# Point mutations in a nanobody designed against a BrnT family toxin

The target was a BrnT family toxin from Gammaproteobacteria. The binding site spanned several β-strands, the neighbouring loops and two helical segments, one of them near the C-terminus.

Target sequence: MPISYDENKRLANIEKHGIDFIGSQVIFDNPMITQVDGRVYYGEERLQSYGILGNRVVFMVWTDREKPHIISIRPTDKQETAKFIKAIYG

Starting nanobody: QWQLVESGGGLVQAGGSLRLSCTASGFTGRLDTMGWYRQTAGNEREWVAFIIPTGRAKYADSVKGRFTISRDNAKNTVYLQMNSLKPEDTAVYYCAANPYGSWTSSWGQGTPVTVSS

Predicted structure:
């Protein structure tokens, strides 16, 4: 599944979080919990998702254009991870 | 207090079809992610499909091309059209959804699907 992103944000995300947007499209092939960001000042609806990247739970900010447009991806802490696992598996 | 209510399960021959429905009864807000999971006895729940508020849908590899998820936001209802059913699809199917602003999921009680050979 193709994705899009801003290259400067991609490089910043690698530096800050150690996660490359390239290869992150697999998040969309696993369970996700997504909500709409409540910010109204943008022309686009921003989405926040917990999902799975490889063997880790991540938090992703993105917009749903023709392709999903990735803005940031960070690892979750232990509490966020446990909450996500409970929400997906019960 | 609201609840998710699944319907449409039953017994069907291999190669057949079923359409599952799940409605948020008594709910007055907006649901964000909606999805379907399934479970066989002695196993963990398996993710089947999700659909997000924008309408983008994704599927587990085991059901791609055979199952279609859709939603009716006005009715707070999610559907799973299951075609070309196999005995391996036999499971209890659960609907799940998270209300807008919540990271916790609400779950239905499940609807059994049996696919006979």
């Amino acid at each position: 599944m193709p994705i899009s992103y801003d290259e400067n944000k991609r490089l910043a995300n690698i530096e800050k979080h150690g996660i490359d947007f390239i290869g992150s499209q697999v998040i969309f092939d696993n369970p996700m919990i997504t909500q709409v960001d409540g910010r109204v000042y943008y022309g686009e609806e921003r989405l926040q998702s917990y999902g799975i990247l490889g063997n880790r739970v991540v938090f992703m900010v993105w917009t749903d254009r023709e392709k999903p447009h990735i803005i940031s991806i960070r690892p979750t802490d232990k509490q966020e991870t446990a909450k996500f696992i409970k929400a997906i598996y019960g | 207090q609201w609840q998710l209510v699944e319907s449409g399960g039953g017994l069907v021959q291999a190669g057949g079809s079923l359409r599952l429905s799940c409605t948020a009864s008594g709910f007055t807000g907006r649901l964000d992610t909606m999805g379907w999971y399934r479970q066989t006895a002695g196993n963990e729940r398996e993710w089947v499909a999700f659909i997000i508020p924008t309408g983008r849908a994704k599927y587990a590899d085991s059901v791609k091309g055979r199952f279609t998820i859709s939603r009716d936001n006005a009715k707070n209802t999610v559907y799973l059209q299951m075609n070309s059913l196999k005995p391996e699809d036999t499971a209890v199917y659960y609907c799940a959804a998270n209300p807008y602003g919540s990271w916790t999921s609400s779950w239905g009680q499940g609807t059994p699907v049996t696919v006979s050979s």

All structures and outcomes described here were computed, and none was measured in an experiment. Residues were numbered sequentially along each chain, without an antibody numbering scheme.

In the starting model, the binder's three complementarity-determining regions (CDRs) converged on the target strand from I33 to V36. CDR2 also reached target D64 and the loop after it, while framework side chains met target D29 to P31 and I88.

## 1. S105L

S105L, in CDR3, was predicted to be strongly advantageous and was carried forward. Serine had rested against target A87 and hydrogen-bonded to its backbone. Leucine gave up that bond but touched both A87 and target I33, probably filling a nonpolar space between helix and strand. Elsewhere, binder N98 gained a hydrogen bond to the target T34 backbone, while binder G101 lost its bond to target Q35.

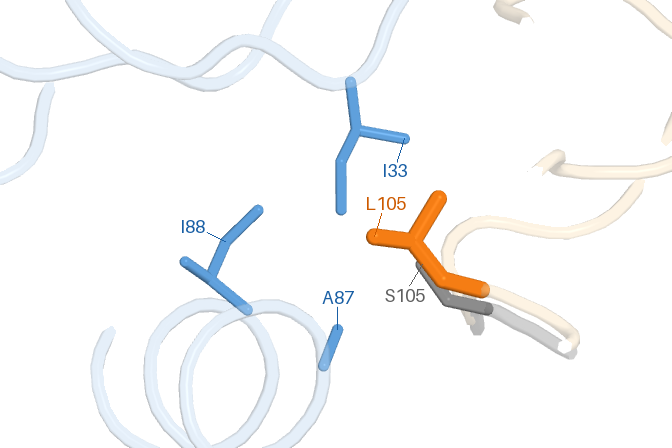
S105L beside target I33, A87 and I88, with the old side chain in gray, the new one in orange and target residues in blue. Only one of the repeated predictions is pictured each time, with dashes for its possible hydrogen bonds; the text follows the consensus of the predictions, so the two can differ.

## 2. R56H

The CDR2 mutation R56H was predicted to be severely damaging. Arginine had formed a salt bridge with target D64, lain against target W62 and P68, and hydrogen-bonded to the backbone of target R65 and E66. Histidine contacted only D64, to which it hydrogen-bonded. Being shorter and mostly uncharged, it apparently could not engage both the acid and the loop beyond. R56 was retained.

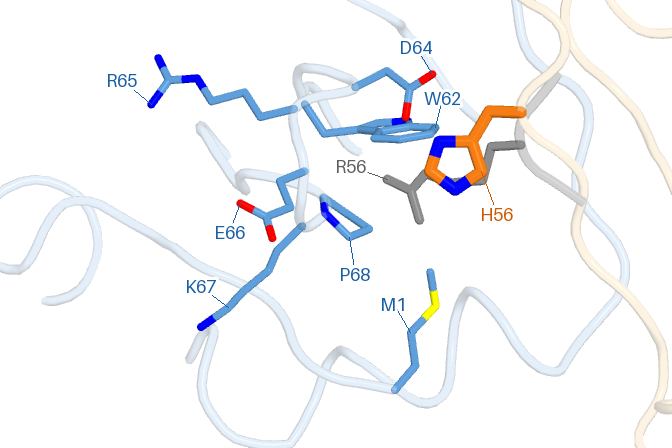
R56H with target W62, D64, R65, E66 and P68.

## 3. Y100R

Y100R, in CDR3, was predicted to be advantageous, and this variant became the best design so far. Tyrosine had only grazed target V36, G38 and R39, whereas arginine settled against V36, plausibly through its aliphatic stem. The backbone of binder G101 regained its hydrogen bond to target Q35, and binder K58 formed a salt bridge with target D29, so part of the benefit may have been indirect.

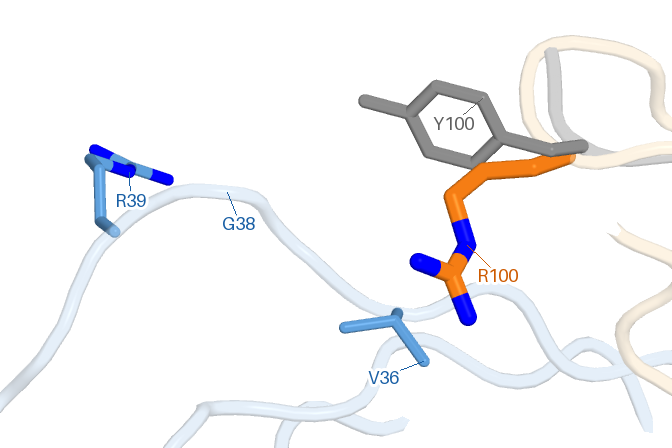
Y100R near target V36, G38 and R39.

## 4. N98Y

Predictions marked N98Y, also in CDR3, as severely damaging. Asparagine had sat against target I33 and hydrogen-bonded to the backbone of target T34. The variant could not be placed reliably on the target, leaving its contacts unknown. A bulky ring may simply not have fitted where a small amide had met the strand. N98 was kept.

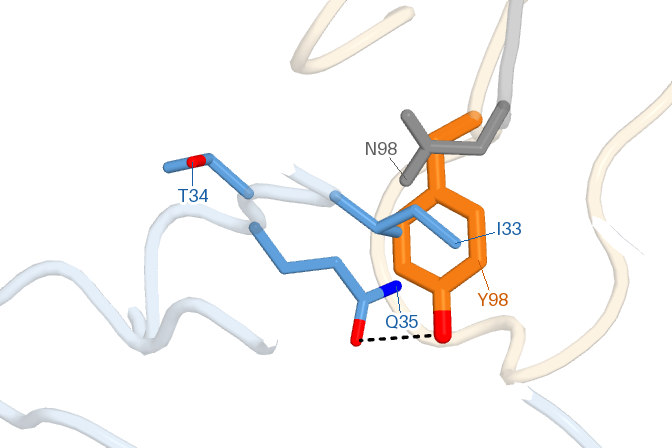
N98Y with target I33, T34 and Q35.

## 5. W103F

W103F was predicted to be tolerated, with no clear change. Like tryptophan, phenylalanine at this CDR3 position contacted target I33, T34, Q35, Q48, Y50 and F59. A single aromatic ring therefore seemed sufficient to cover this face of the sheet. The best design so far retained W103.

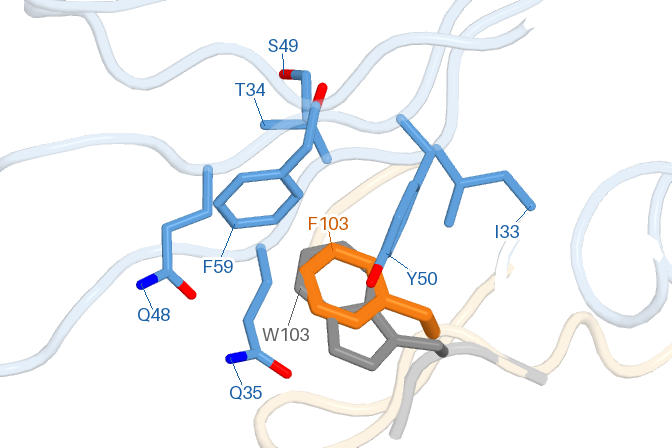
W103F against target I33, T34, Q35, Q48, Y50 and F59.

## 6. R100L

The R100L mutation was predicted to be highly damaging and was discarded. Arginine had leaned on target V36, but leucine found no stable partner, and binder Y37 also lost contact with target I88. Together with the marginal contacts of the original tyrosine, this suggested that reach and flexibility mattered more here than hydrophobicity, although charge may also have contributed.

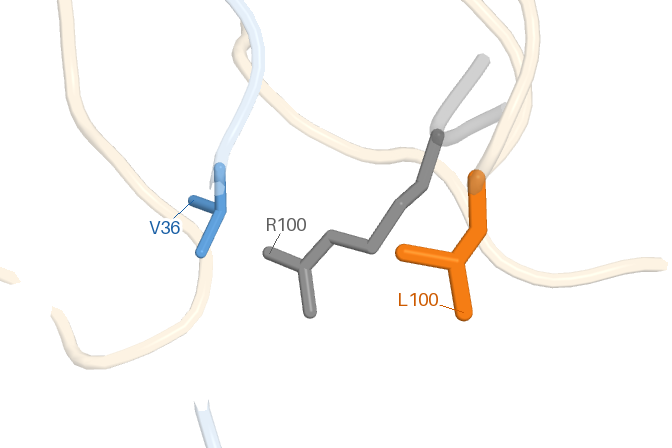
R100L shown with target V36.

## 7. W103V

W103V was predicted to be damaging, so tryptophan stayed. Valine still touched target I33, Q35 and Y50 but no longer reached T34, Q48 or F59, and the hydrogen bond from binder G101 to target Q35 disappeared. Since phenylalanine had preserved the full footprint, the likely problem was that a small, branched side chain left part of a broad surface uncovered.

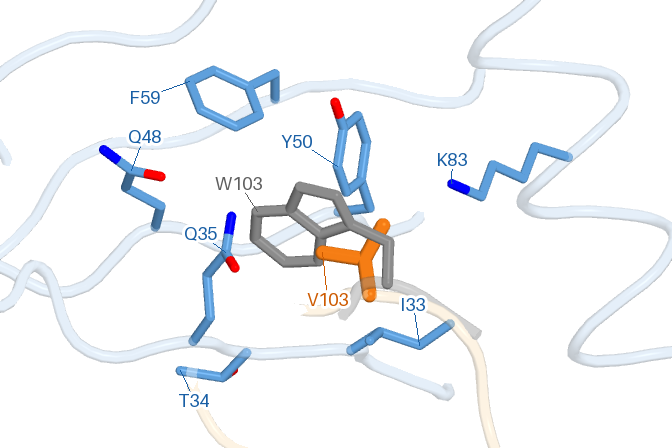
W103V with target I33, T34, Q35, Q48, Y50 and F59.

## 8. I52H

In CDR2, I52H was predicted to be severely damaging. Histidine kept isoleucine's contacts with target T34 and W62, reached target M32 and added a hydrogen bond to T34, so its own contacts did not explain the result. However, binder N98 lost its bond to the T34 backbone. The polar ring may have disturbed the fit along the strand or been costly to bury. I52 was retained.

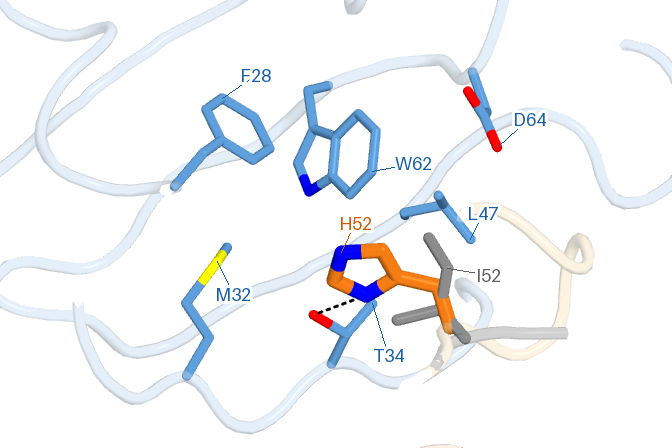
I52H among target M32, T34, L47 and W62.

## 9. R56D

Reversing a charge with R56D was predicted to be highly damaging. Arginine's salt bridge with target D64, contact with target P68 and hydrogen bonds to the target R65 and E66 backbone were all lost. Aspartate instead placed a negative charge near D64, where repulsion was likely. As with histidine, the result pointed to a need for a long, positive side chain, and arginine remained.

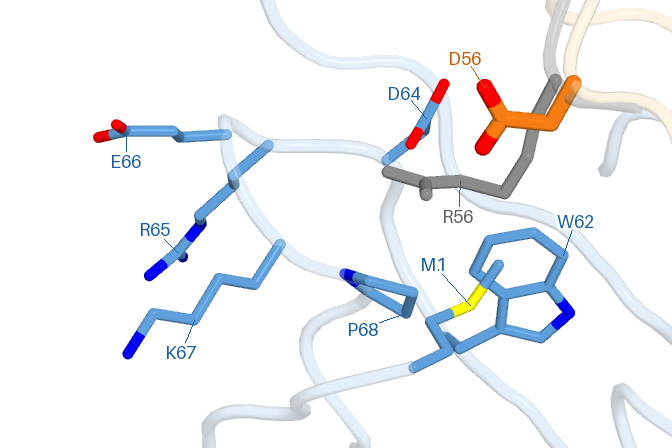
R56D near target D64, R65, E66 and P68.

## 10. D32L

D32L, in CDR1, was predicted to be severely damaging and was not adopted. Aspartate had touched target Q35 and hydrogen-bonded to the backbone of target V36. Leucine lay along target T34, Q35 and V36 without that bond, while binder I52 and P53 lost their contacts with T34 and V36, respectively. Wider nonpolar contact and a new backbone hydrogen bond from binder P99 to Q35 apparently could not replace the polar anchor.

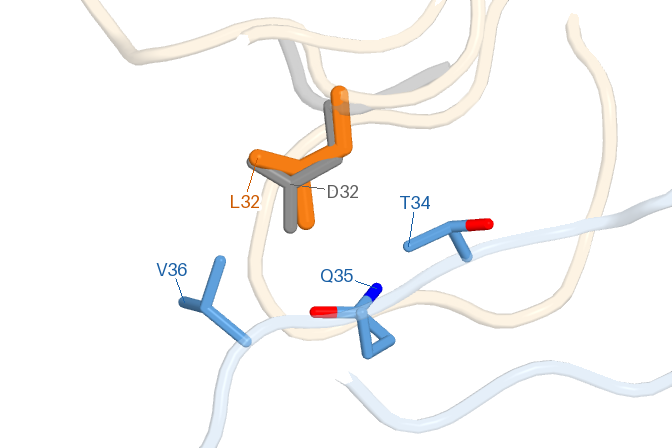
D32L alongside target T34, Q35 and V36.

## 11. T54V

The prediction for T54V, in CDR2, was that it would be highly damaging. Threonine had contacted target D64 and hydrogen-bonded to it. Valine, similar in shape but lacking the hydroxyl, merely brushed target E45. Binder R100 and G101 also lost their interactions with target V36 and Q35, suggesting that the hydroxyl had helped to position the whole nanobody. T54 was kept.

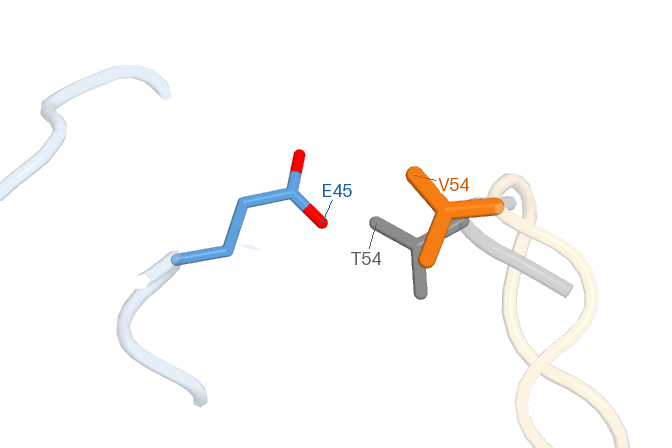
T54V near target E45, with the previous binder superimposed on the new pose.

## 12. S102H

S102H was predicted to be tolerated and essentially neutral. Both serine and histidine hydrogen-bonded to target Q35 through their own backbone, which probably explained why the side chain at this CDR3 position mattered little. The best design so far kept serine.

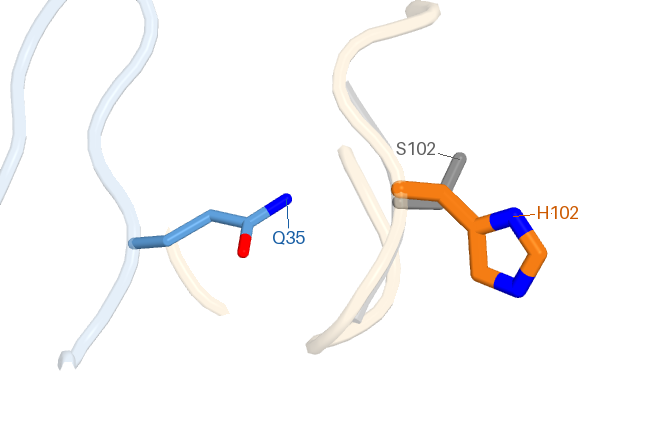
S102H next to target Q35.

## 13. K58R

K58R, in CDR2, was predicted to be advantageous and joined S105L and Y100R in the best design so far. Arginine preserved lysine's contacts with target M1 and F28 and its salt bridge with target D29, and added a hydrogen bond to the F28 backbone. The broad guanidinium group plausibly served the acid and the backbone at once. Binder D32 also gained packing against target V36.

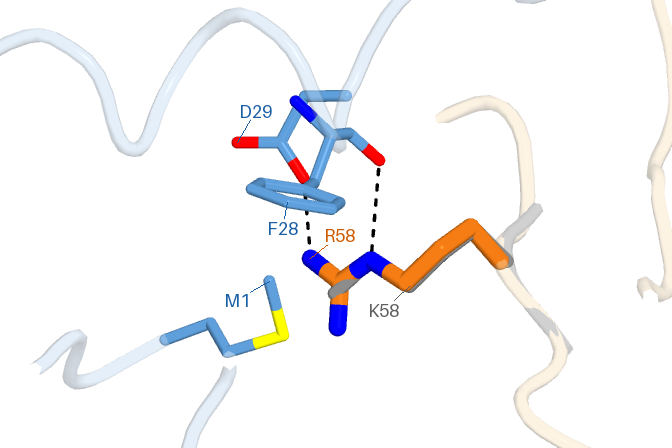
K58R with target M1, F28 and D29.

## 14. F50Y

Adding a hydroxyl in CDR2 through F50Y was predicted to be tolerated, leaving the design about level. Either ring rested on target M32, and tyrosine also hydrogen-bonded to the backbone of target F28. That bond may only have repaid the cost of removing water from the hydroxyl. Binder F50 was retained.

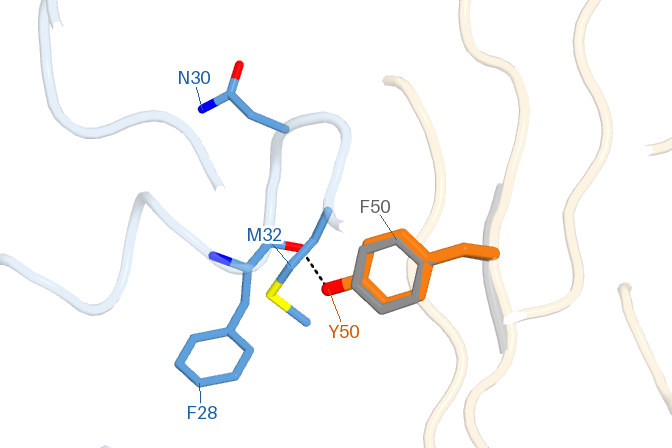
F50Y near target F28, N30 and M32.

## 15. W103F with R58 present

Repeated in the design carrying K58R, W103F was again predicted to be tolerated without clear benefit. Phenylalanine matched tryptophan's contacts with target I33, T34, Q35, Q48, Y50 and F59, supporting the inference that either aromatic side chain could span this surface. Tryptophan stayed in place.

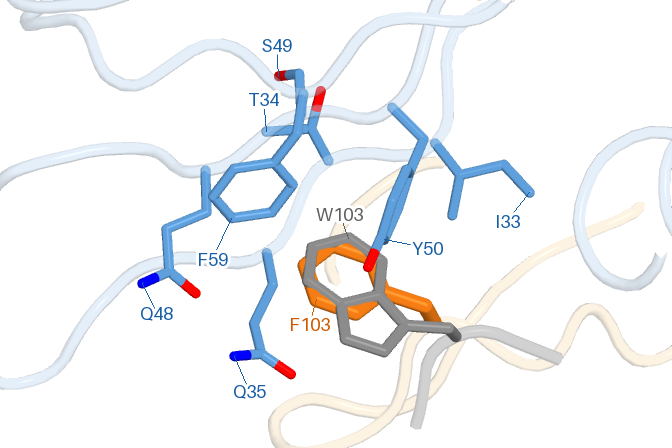
W103F beside target I33, T34, Q35, Q48, Y50 and F59.

## 16. L105A

L105A was predicted to be damaging, and leucine was kept. Alanine still touched target A87 but fell short of target I33. Binder W107 gained contact with target I88 and a hydrogen bond to the A87 backbone, evidently without making up the difference. Neither serine nor alanine had reached I33, which suggested that leucine's value lay in bridging I33 and A87.

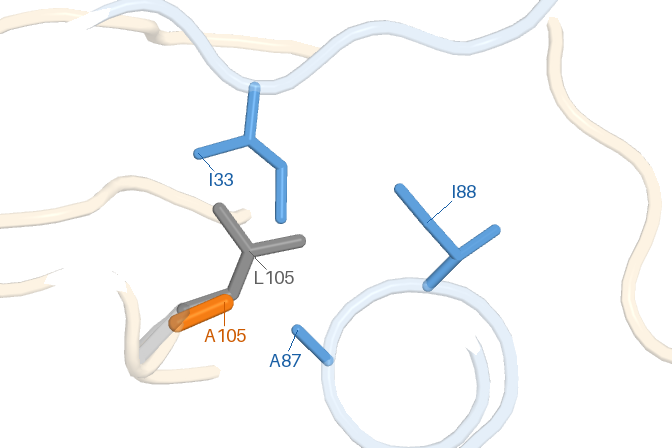
L105A with target I33, A87 and I88.

## The best design and what the predictions favored

The best design overall carried K58R, Y100R and S105L. It ranked far above the starting nanobody, and its interface was predicted with confidence.

Final sequence: QWQLVESGGGLVQAGGSLRLSCTASGFTGRLDTMGWYRQTAGNEREWVAFIIPTGRARYADSVKGRFTISRDNAKNTVYLQMNSLKPEDTAVYYCAANPRGSWTLSWGQGTPVTVSS

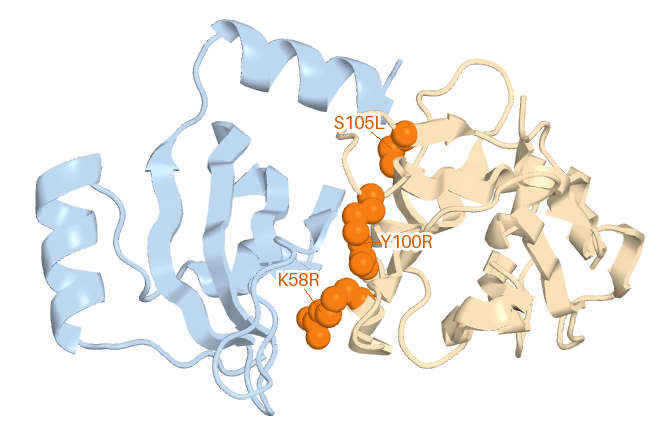
The final complex, with the target in pale blue, the binder in pale orange and the side chains introduced by K58R, Y100R and S105L as orange spheres.

Along the target strand from I33 to V36, the predictions favored compact polar side chains that hydrogen-bonded to the backbone, as binder D32 and N98 did. They also favored nonpolar isoleucine at binder position 52 and a long, flexible arginine at position 100. Around target I33, they preferred an aromatic ring at binder position 103, either tryptophan or phenylalanine, and a hydrophobic residue at position 105 long enough to bridge to target A87.

The target's acidic residues were best matched by positive charges and hydrogen-bond donors: binder T54 and R56 for target D64, and binder R58 for target D29, with both arginines also reaching the target backbone. Binder positions 50 and 102 accepted the substitutions tried without benefit.

The changes to avoid in the binder, according to the predictions, were a shorter or acidic residue at position 56, nonpolar replacements at 32 and 54, histidine at 52, tyrosine at 98, leucine at 100, and small side chains at 103 and 105.